The binder covers a largely helical surface of a GntR family transcriptional regulator from Acidimicrobiia, where an exposed tryptophan and small nonpolar residues lie among arginines and glutamates. The binder is a nanobody, numbered sequentially rather than by an antibody scheme. All structures and effects on binding here are computer predictions, not measurements.

Target sequence: MRIWIDESARVPPYEQLRAQLRLMVSSGRLKPRERLPPIRSMAEELRLAPGTVARAYRELEWAGIVEGRGRAGTFVVDEPPVAFSVVERQLADAAEAFAAEADRLGAGQQAAMLALETAFASRSDPEMEAD

Starting nanobody: QVQLVETGGGLVQAGGSLRLSCATSGFDFKLNALGWYRQAPGKERELVASIGPGGSTHYADSVKGRFTISRDNAKNTISLEMNSLKPDDTAVYYCNILGGLPGLGGNWGQGTQVTVSS

Modelled complex:
Amino acid sequence: MRIWIDESARVPPYEQLRAQLRLMVSSGRLKPRERLPPIRSMAEELRLAPGTVARAYRELEWAGIVEGRGRAGTFVVDEPPVAFSVVERQLADAAEAFAAEADRLGAGQQAAMLALETAFASRSDPEMEAD
Amino acid sequence: QVQLVETGGGLVQAGGSLRLSCATSGFDFKLNALGWYRQAPGKERELVASIGPGGSTHYADSVKGRFTISRDNAKNTISLEMNSLKPDDTAVYYCNILGGLPGLGGNWGQGTQVTVSS
Repeated sequence: MRIWIDESARVPPYEQLRAQLRLMVSSGRLKPRERLPPIRSMAEELRLAPGTVARAYRELEWAGIVEGRGRAGTFVVDEPPVAFSVVERQLADAAEAFAAEADRLGAGQQAAMLALETAFASRSDPEMEAD
Repeated sequence: QVQLVETGGGLVQAGGSLRLSCATSGFDFKLNALGWYRQAPGKERELVASIGPGGSTHYADSVKGRFTISRDNAKNTISLEMNSLKPDDTAVYYCNILGGLPGLGGNWGQGTQVTVSS
């Protein structure tokens, strides 16, 4: 399982983790009834506090995407709610295409993310454009 | 485009009650879990209540037994009934889709201020 956390980003780490896990469930990379890594194992892998991982798992459970089974662990539900809007699906597809192109070019993730940030910086802020 | 608009906040004395409402549009309301979050000054936004498409609910320990979340699929709204309010409940309250990508669907709304005086 490959998850990436940027602790310097404005989005909190628990939200980054929750979003990536939900995308993995929606895309089928995490299958129905599949067991998520134990909270401590995930926290160690990502260098996050266990409470941060627990919060992400709890929010996924509260969204009906996973369920806790006590000492047995946390599992993807049989039929997770499909919450993808058209925008979310299109954005996910575009992101996958960008990542594949970055890999083809031999660019590292850091360089790819900087290029993406620069691209957004050259576009107007939606709030400023409305004014 | 996704819109979420919170209303119903106000100033209330400790022990009092308020009912918040969240009007939504621009997404398939019936298929999504939604929740109420709150953010006090200088603190992280926290999820306090959630309600799934089938009506299952969850609550943070700090509000369990005092807050009740509900949804109205005909009006595409969720509500939060808040009873036995404490000064610690003072925060801006937001609604949002659970598990969505950050920033999608019109982002966080303005929220509604709840102030509980001692």

Initially, nanobody L47, S50 and H58 surround target W62, while its A33 and L98 meet target A63. Framework E44 forms a salt bridge with target R55, and the CDR3 loop reaches target R18, R22 and E88. Every substitution below is in the nanobody and is applied to the best design so far.

Problem: What does P102->A do in CDR3?

Solution: The predicted effect is neutral. Proline lies against target V11, E15 and A19, whereas alanine, with its free backbone NH, makes a backbone hydrogen bond to target E88. Nanobody G100 loses its bond to target R18, so gains and losses may cancel. The starting design stays.

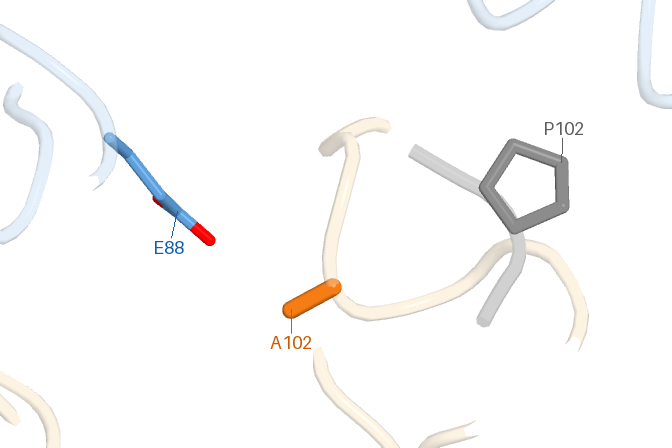
P102->A near target E88, with the old binder laid onto the new pose, the old side chain gray, the new one orange and target residues blue. Only one of the repeated predictions is pictured each time, with dashes for its possible hydrogen bonds; some don't hold up in repeat predictions, and the text doesn't count them.

Problem: How does H58->Y in CDR2 fare with G99->A and L101->P in CDR3?

Solution: The modelled interface deteriorates, and no reliable pose emerges. The original residues touch target W62, R22, and L23 and E88, respectively. With three sites changed, no single cause can be assigned, and the set is dropped.

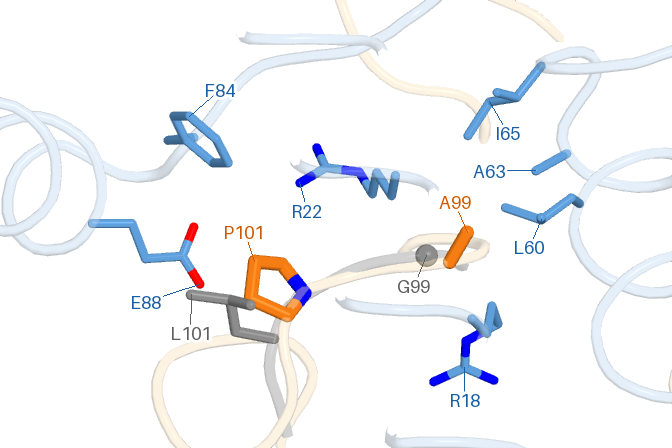
L101->P and G99->A with target R18, R22 and E88.

Problem: What follows from S50->V in CDR2 with G100->Q and P102->R in CDR3?

Solution: The predicted effect is negative, and the binder's placement is uncertain. Valine lacks the hydroxyl through which S50 bonds to the backbone of target W62, and the longer CDR3 side chains may crowd the loop. None is kept.

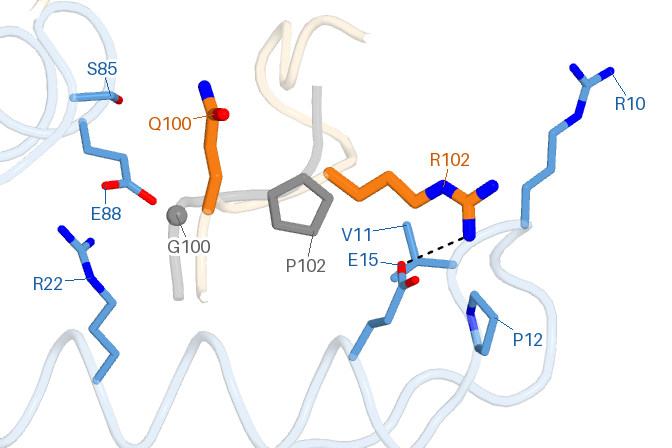
P102->R and G100->Q near target V11, E15 and R22.

Problem: What happens with L31->F and N32->R in CDR1?

Solution: The modelled interface deteriorates, without a trustworthy pose. The original residues only graze target P81 and A83, so lost contacts explain little, though the larger replacements may fit poorly. Both are discarded.

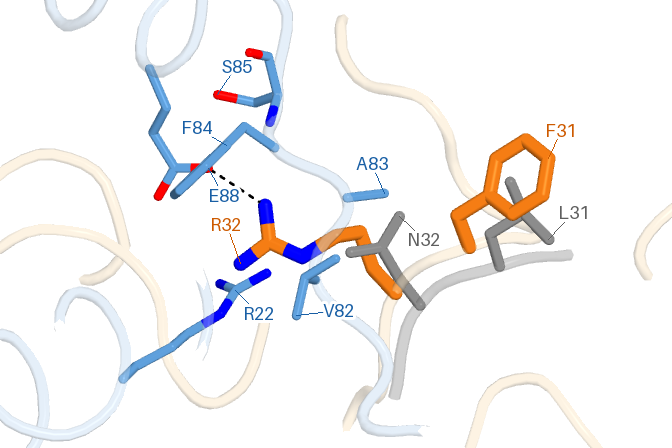
N32->R and L31->F beside target V82, A83 and F84.

Problem: What is the effect of L104->F in CDR3?

Solution: The prediction is essentially unchanged. Phenylalanine meets target E88 and L91, as leucine does. Nanobody P53 gains contact with target P81, but CDR3 loses backbone bonds to target R18 and E88. The ring offers no apparent net benefit, so leucine stays.

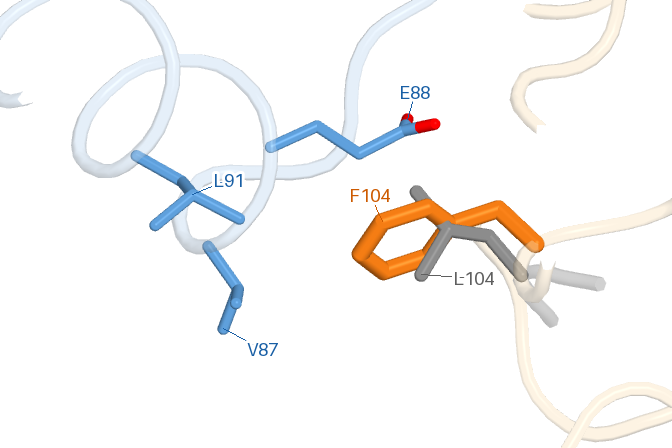
L104->F with target V87, E88 and L91.

Problem: How do S50->N in CDR2 and L104->K in CDR3 perform?

Solution: Their predicted effect is negative, with no dependable pose. Asparagine may not reproduce serine's short hydrogen bond to target W62, and lysine brings charge to a position beside nonpolar target L91. Either could matter, and neither is retained.

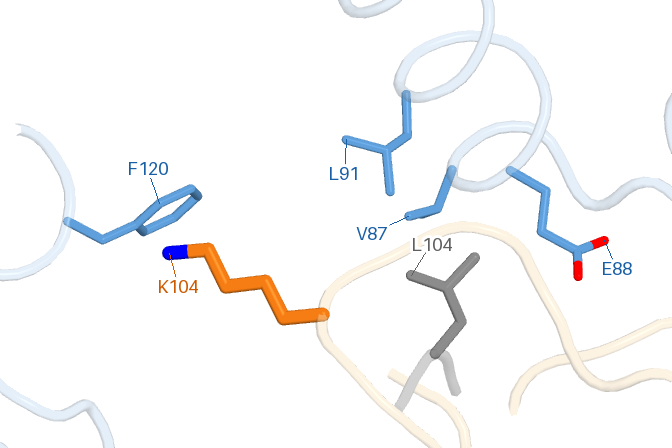
L104->K near target E88 and L91, with the variant laid onto the earlier design's pose.

Problem: What comes of G52->L in CDR2 with G99->A in CDR3?

Solution: The modelled interface improves. G52 has no lasting contact, whereas leucine reaches target A63 and G64. A99 keeps the backbone bond to target R22 and adds contact with target R18. Both plausibly fill empty space with nonpolar atoms, though their shares cannot be separated. This becomes the best design so far.

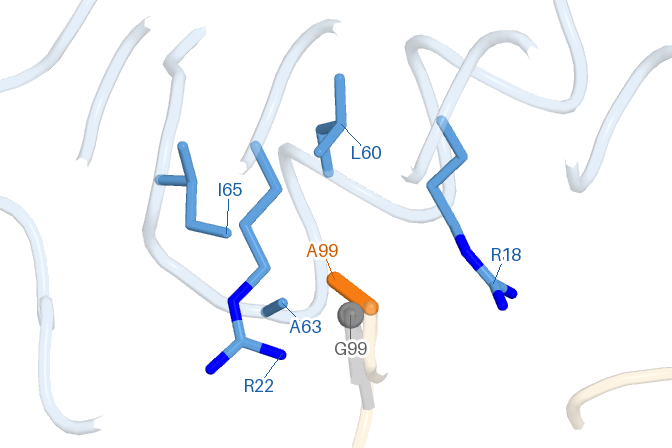
G99->A among target R18, R22 and L60.

Problem: What do G26->S in CDR1 and L98->H in CDR3 do?

Solution: The predicted effect is strongly negative, and no pose is credible. G26 makes no regular target contact, while L98 rests against target A63. A polar ring may suit that methyl group poorly, but losing glycine could also disturb CDR1. The pair is dropped.

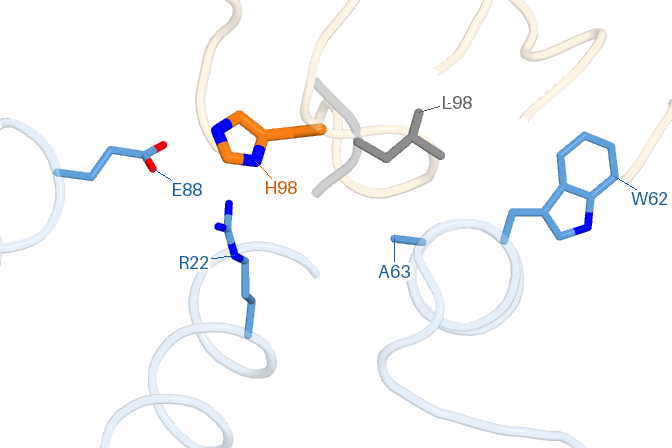
L98->H near target W62 and A63, with the variant laid onto the earlier design's pose.

Problem: How does A33->R in CDR1 fare with G100->R and L104->H in CDR3?

Solution: The modelled interface deteriorates sharply, leaving no settled pose. A33 fits against target A63, and G100 bonds to target R18, so arginines could bring both crowding and charge repulsion. Histidine also replaces a leucine that touches target V87 and L91. All are discarded.

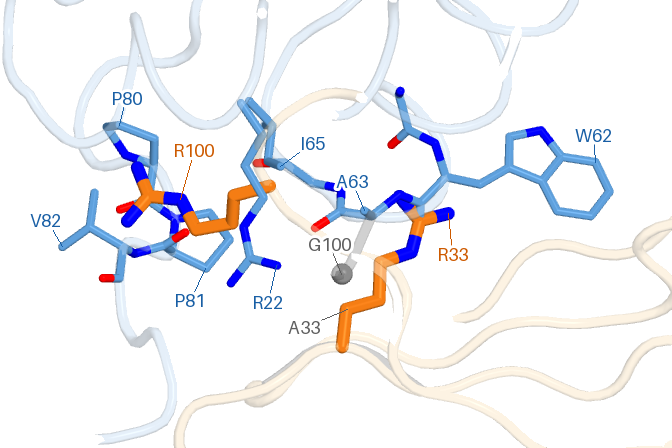
A33->R and G100->R near target R22 and A63, with the variant laid onto the earlier design's pose.

Problem: What results from F27->L in CDR1 and L101->R in CDR3?

Solution: A large negative effect is predicted, with the pose unresolved. L101 contacts target L23 and E88, where arginine may be too polar despite the nearby glutamate. F27 has no steady target contact but could support its own loop. Neither substitution stays.

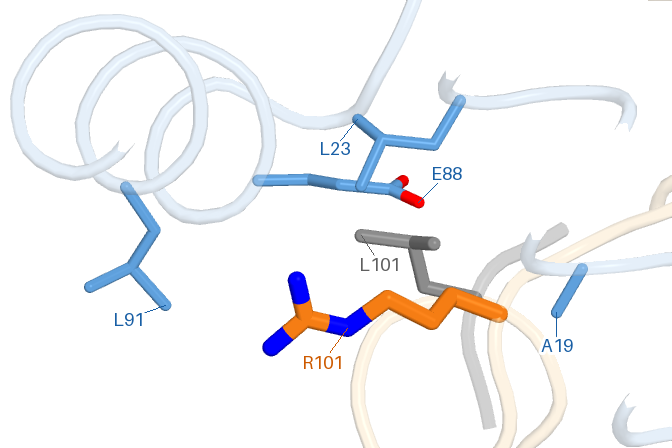
L101->R with target A19, L23 and E88.

Problem: What about G26->P and L31->Y, both in CDR1?

Solution: The modelled interface holds about level. Position 26 still makes no consistent contact, and tyrosine touches target V82 where leucine touches target A83. This looks like an even exchange, and it is not carried forward.

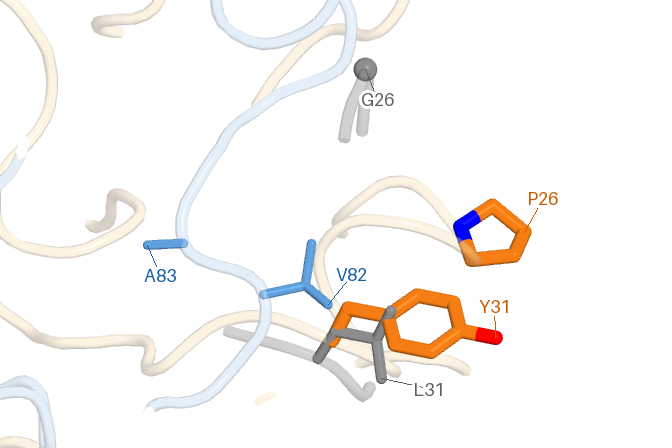
L31->Y and G26->P, shown with target V82 and A83.

Problem: How do S56->K in CDR2 and L98->G in CDR3 affect the design?

Solution: The predicted effect is positive. Neither serine nor lysine at 56 engages the target steadily, and glycine only brushes target R22 and A63, giving up leucine's closer fit to A63. The contacts do not explain the gain. Both substitutions enter the best design so far.

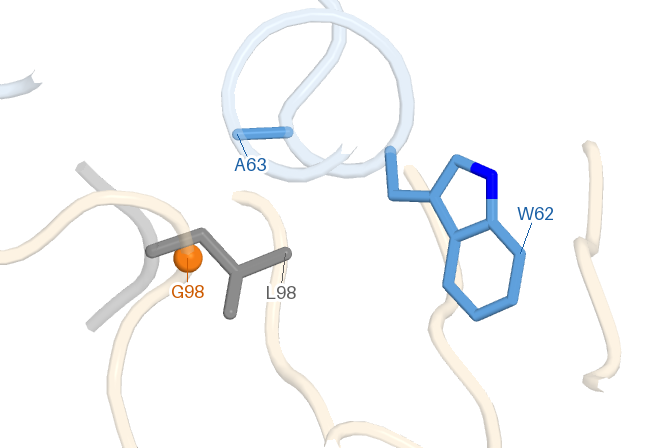
L98->G beside target W62 and A63.

Problem: What happens with L31->V, H58->T and G100->A, one in each CDR?

Solution: The modelled interface deteriorates greatly. Valine gains contact with target A83, and threonine still meets target W62. Alanine, however, loses glycine's backbone bond to target R18 and only skims R18 and R22. That loss may contribute but is not isolated. The set is dropped.

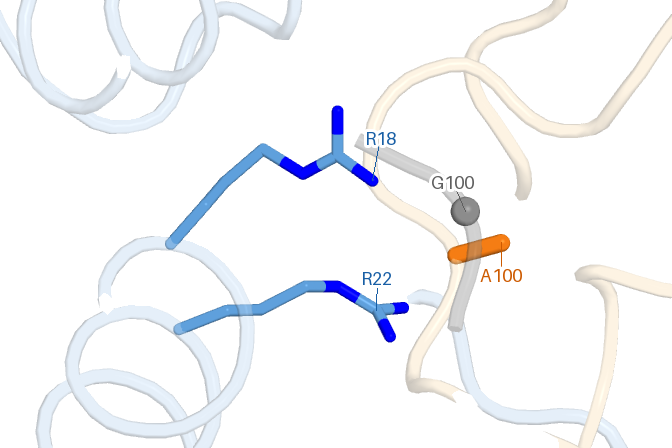
G100->A near target R18 and R22.

Problem: What do G98->N and L101->Y do in CDR3?

Solution: Their predicted effect is negative. Asparagine adds a hydrogen bond to the backbone of target W62 and touches target A63. Tyrosine keeps target E88 and reaches L91 but abandons A19, R22 and L23, while nanobody G100 loses its bond to target R18. The losses apparently outweigh the gains, and neither is kept.

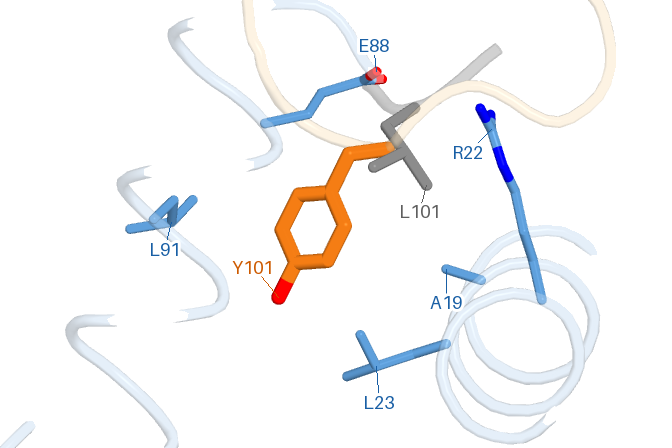
L101->Y with target A19, R22, L23, E88 and L91.

Problem: How does CDR3 respond to A99->W, G100->E and L101->K?

Solution: The modelled interface deteriorates severely, and the binder cannot be placed reliably. The original residues sit against target R18, R22 and L23, largely through backbone and nonpolar contacts. A bulky ring and two charges may overfill that space. All are set aside.

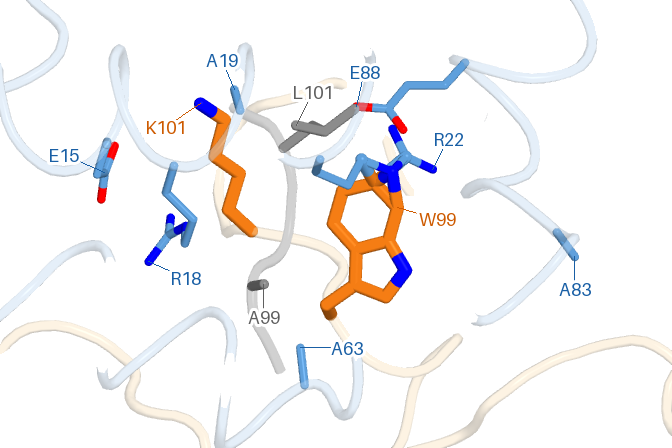
A99->W and L101->K near target R18, R22 and E88.

Problem: What does G100->P do in CDR3?

Solution: A positive effect is predicted. Proline retains glycine's backbone bond to target R18, so new contacts do not account for it. Its ring restricts the backbone and may hold the loop in a suitable shape. P100 joins the best design so far.

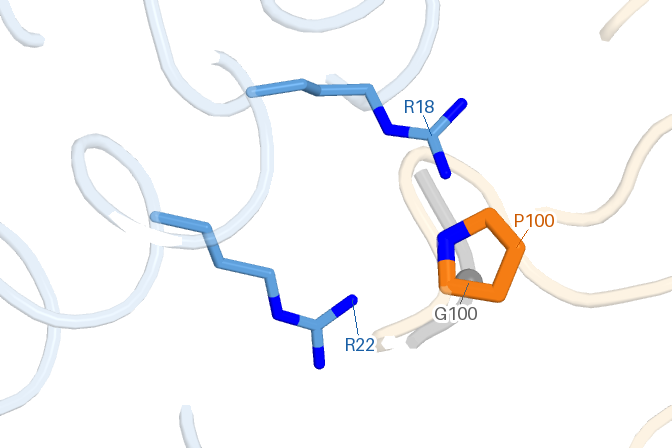
G100->P beside target R18 and R22.

Problem: What follows from H58->N in CDR2 with G98->V and L101->P in CDR3?

Solution: The modelled interface improves, and the pose shifts. Asparagine stays against target W62. Valine trades glycine's backbone bond to target R22 for contact with target E59, W62 and A63, while proline keeps only R22 of leucine's partners. Nanobody L31 gains a backbone-to-backbone bond with target A83 and L52 reaches target P81, although P100 loses its bond to target R18.

The new seating may explain the gain. L101->P also appears in an earlier design that deteriorates, so its value may depend on its neighbours. All three are carried forward.

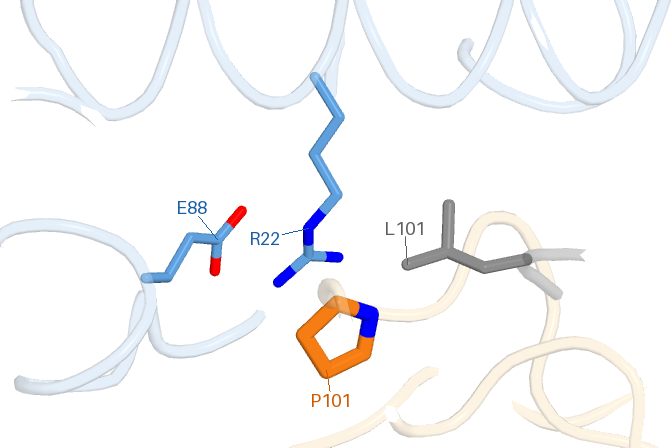
L101->P near target R22 and E88, with the old binder laid onto the new pose.

Problem: What comes of N58->Y in CDR2 with P100->A in CDR3?

Solution: The predicted effect is negative. Tyrosine touches target E61 as well as W62, and alanine brushes only target R22, where proline also grazes R18. Nanobody L31, L52 and P53 lose links to the target's P81–A83 loop. A larger ring or looser CDR3 could unseat the binder, and both substitutions are dropped.

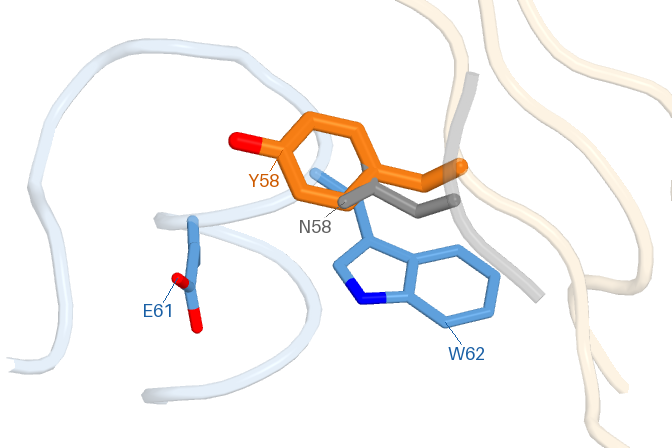
N58->Y with target E61 and W62.

The best design overall carries G52->L, S56->K, H58->N, L98->V, G99->A, G100->P and L101->P. Its modelled interface is confidently placed and greatly improved over the start.

Final nanobody: QVQLVETGGGLVQAGGSLRLSCATSGFDFKLNALGWYRQAPGKERELVASILPGGKTNYADSVKGRFTISRDNAKNTISLEMNSLKPDDTAVYYCNIVAPPPGLGGNWGQGTQVTVSS

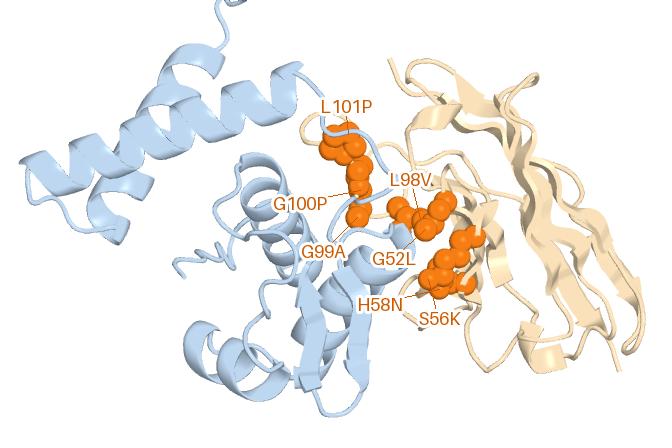
The final complex, with the target pale blue, the binder pale orange and side chains that differ from the start as orange spheres.

The predictions favor a close, mostly nonpolar fit around target W62 and A63, supplied by nanobody A33, L47, L52 and V98, with S50 donating a hydrogen bond and N58 alongside. Nanobody E44 and the R45 backbone hold target R55, while L31, L52 and P53 engage the target's P81–A83 loop. Against target R18, R22, L23 and E88, they favor a compact, probably stiff CDR3, with alanine at 99 and prolines at 100 to 102. Proline at 100 is the only gain isolated by a single substitution.

The predictions disfavor designs that replace nanobody S50, put bulky or charged side chains at 33 or 99 to 101, or put polar ones at 98 or 104, although these warnings all come from combined substitutions. On this surface, an added contact seems useful only when the rest of the binder stays well seated.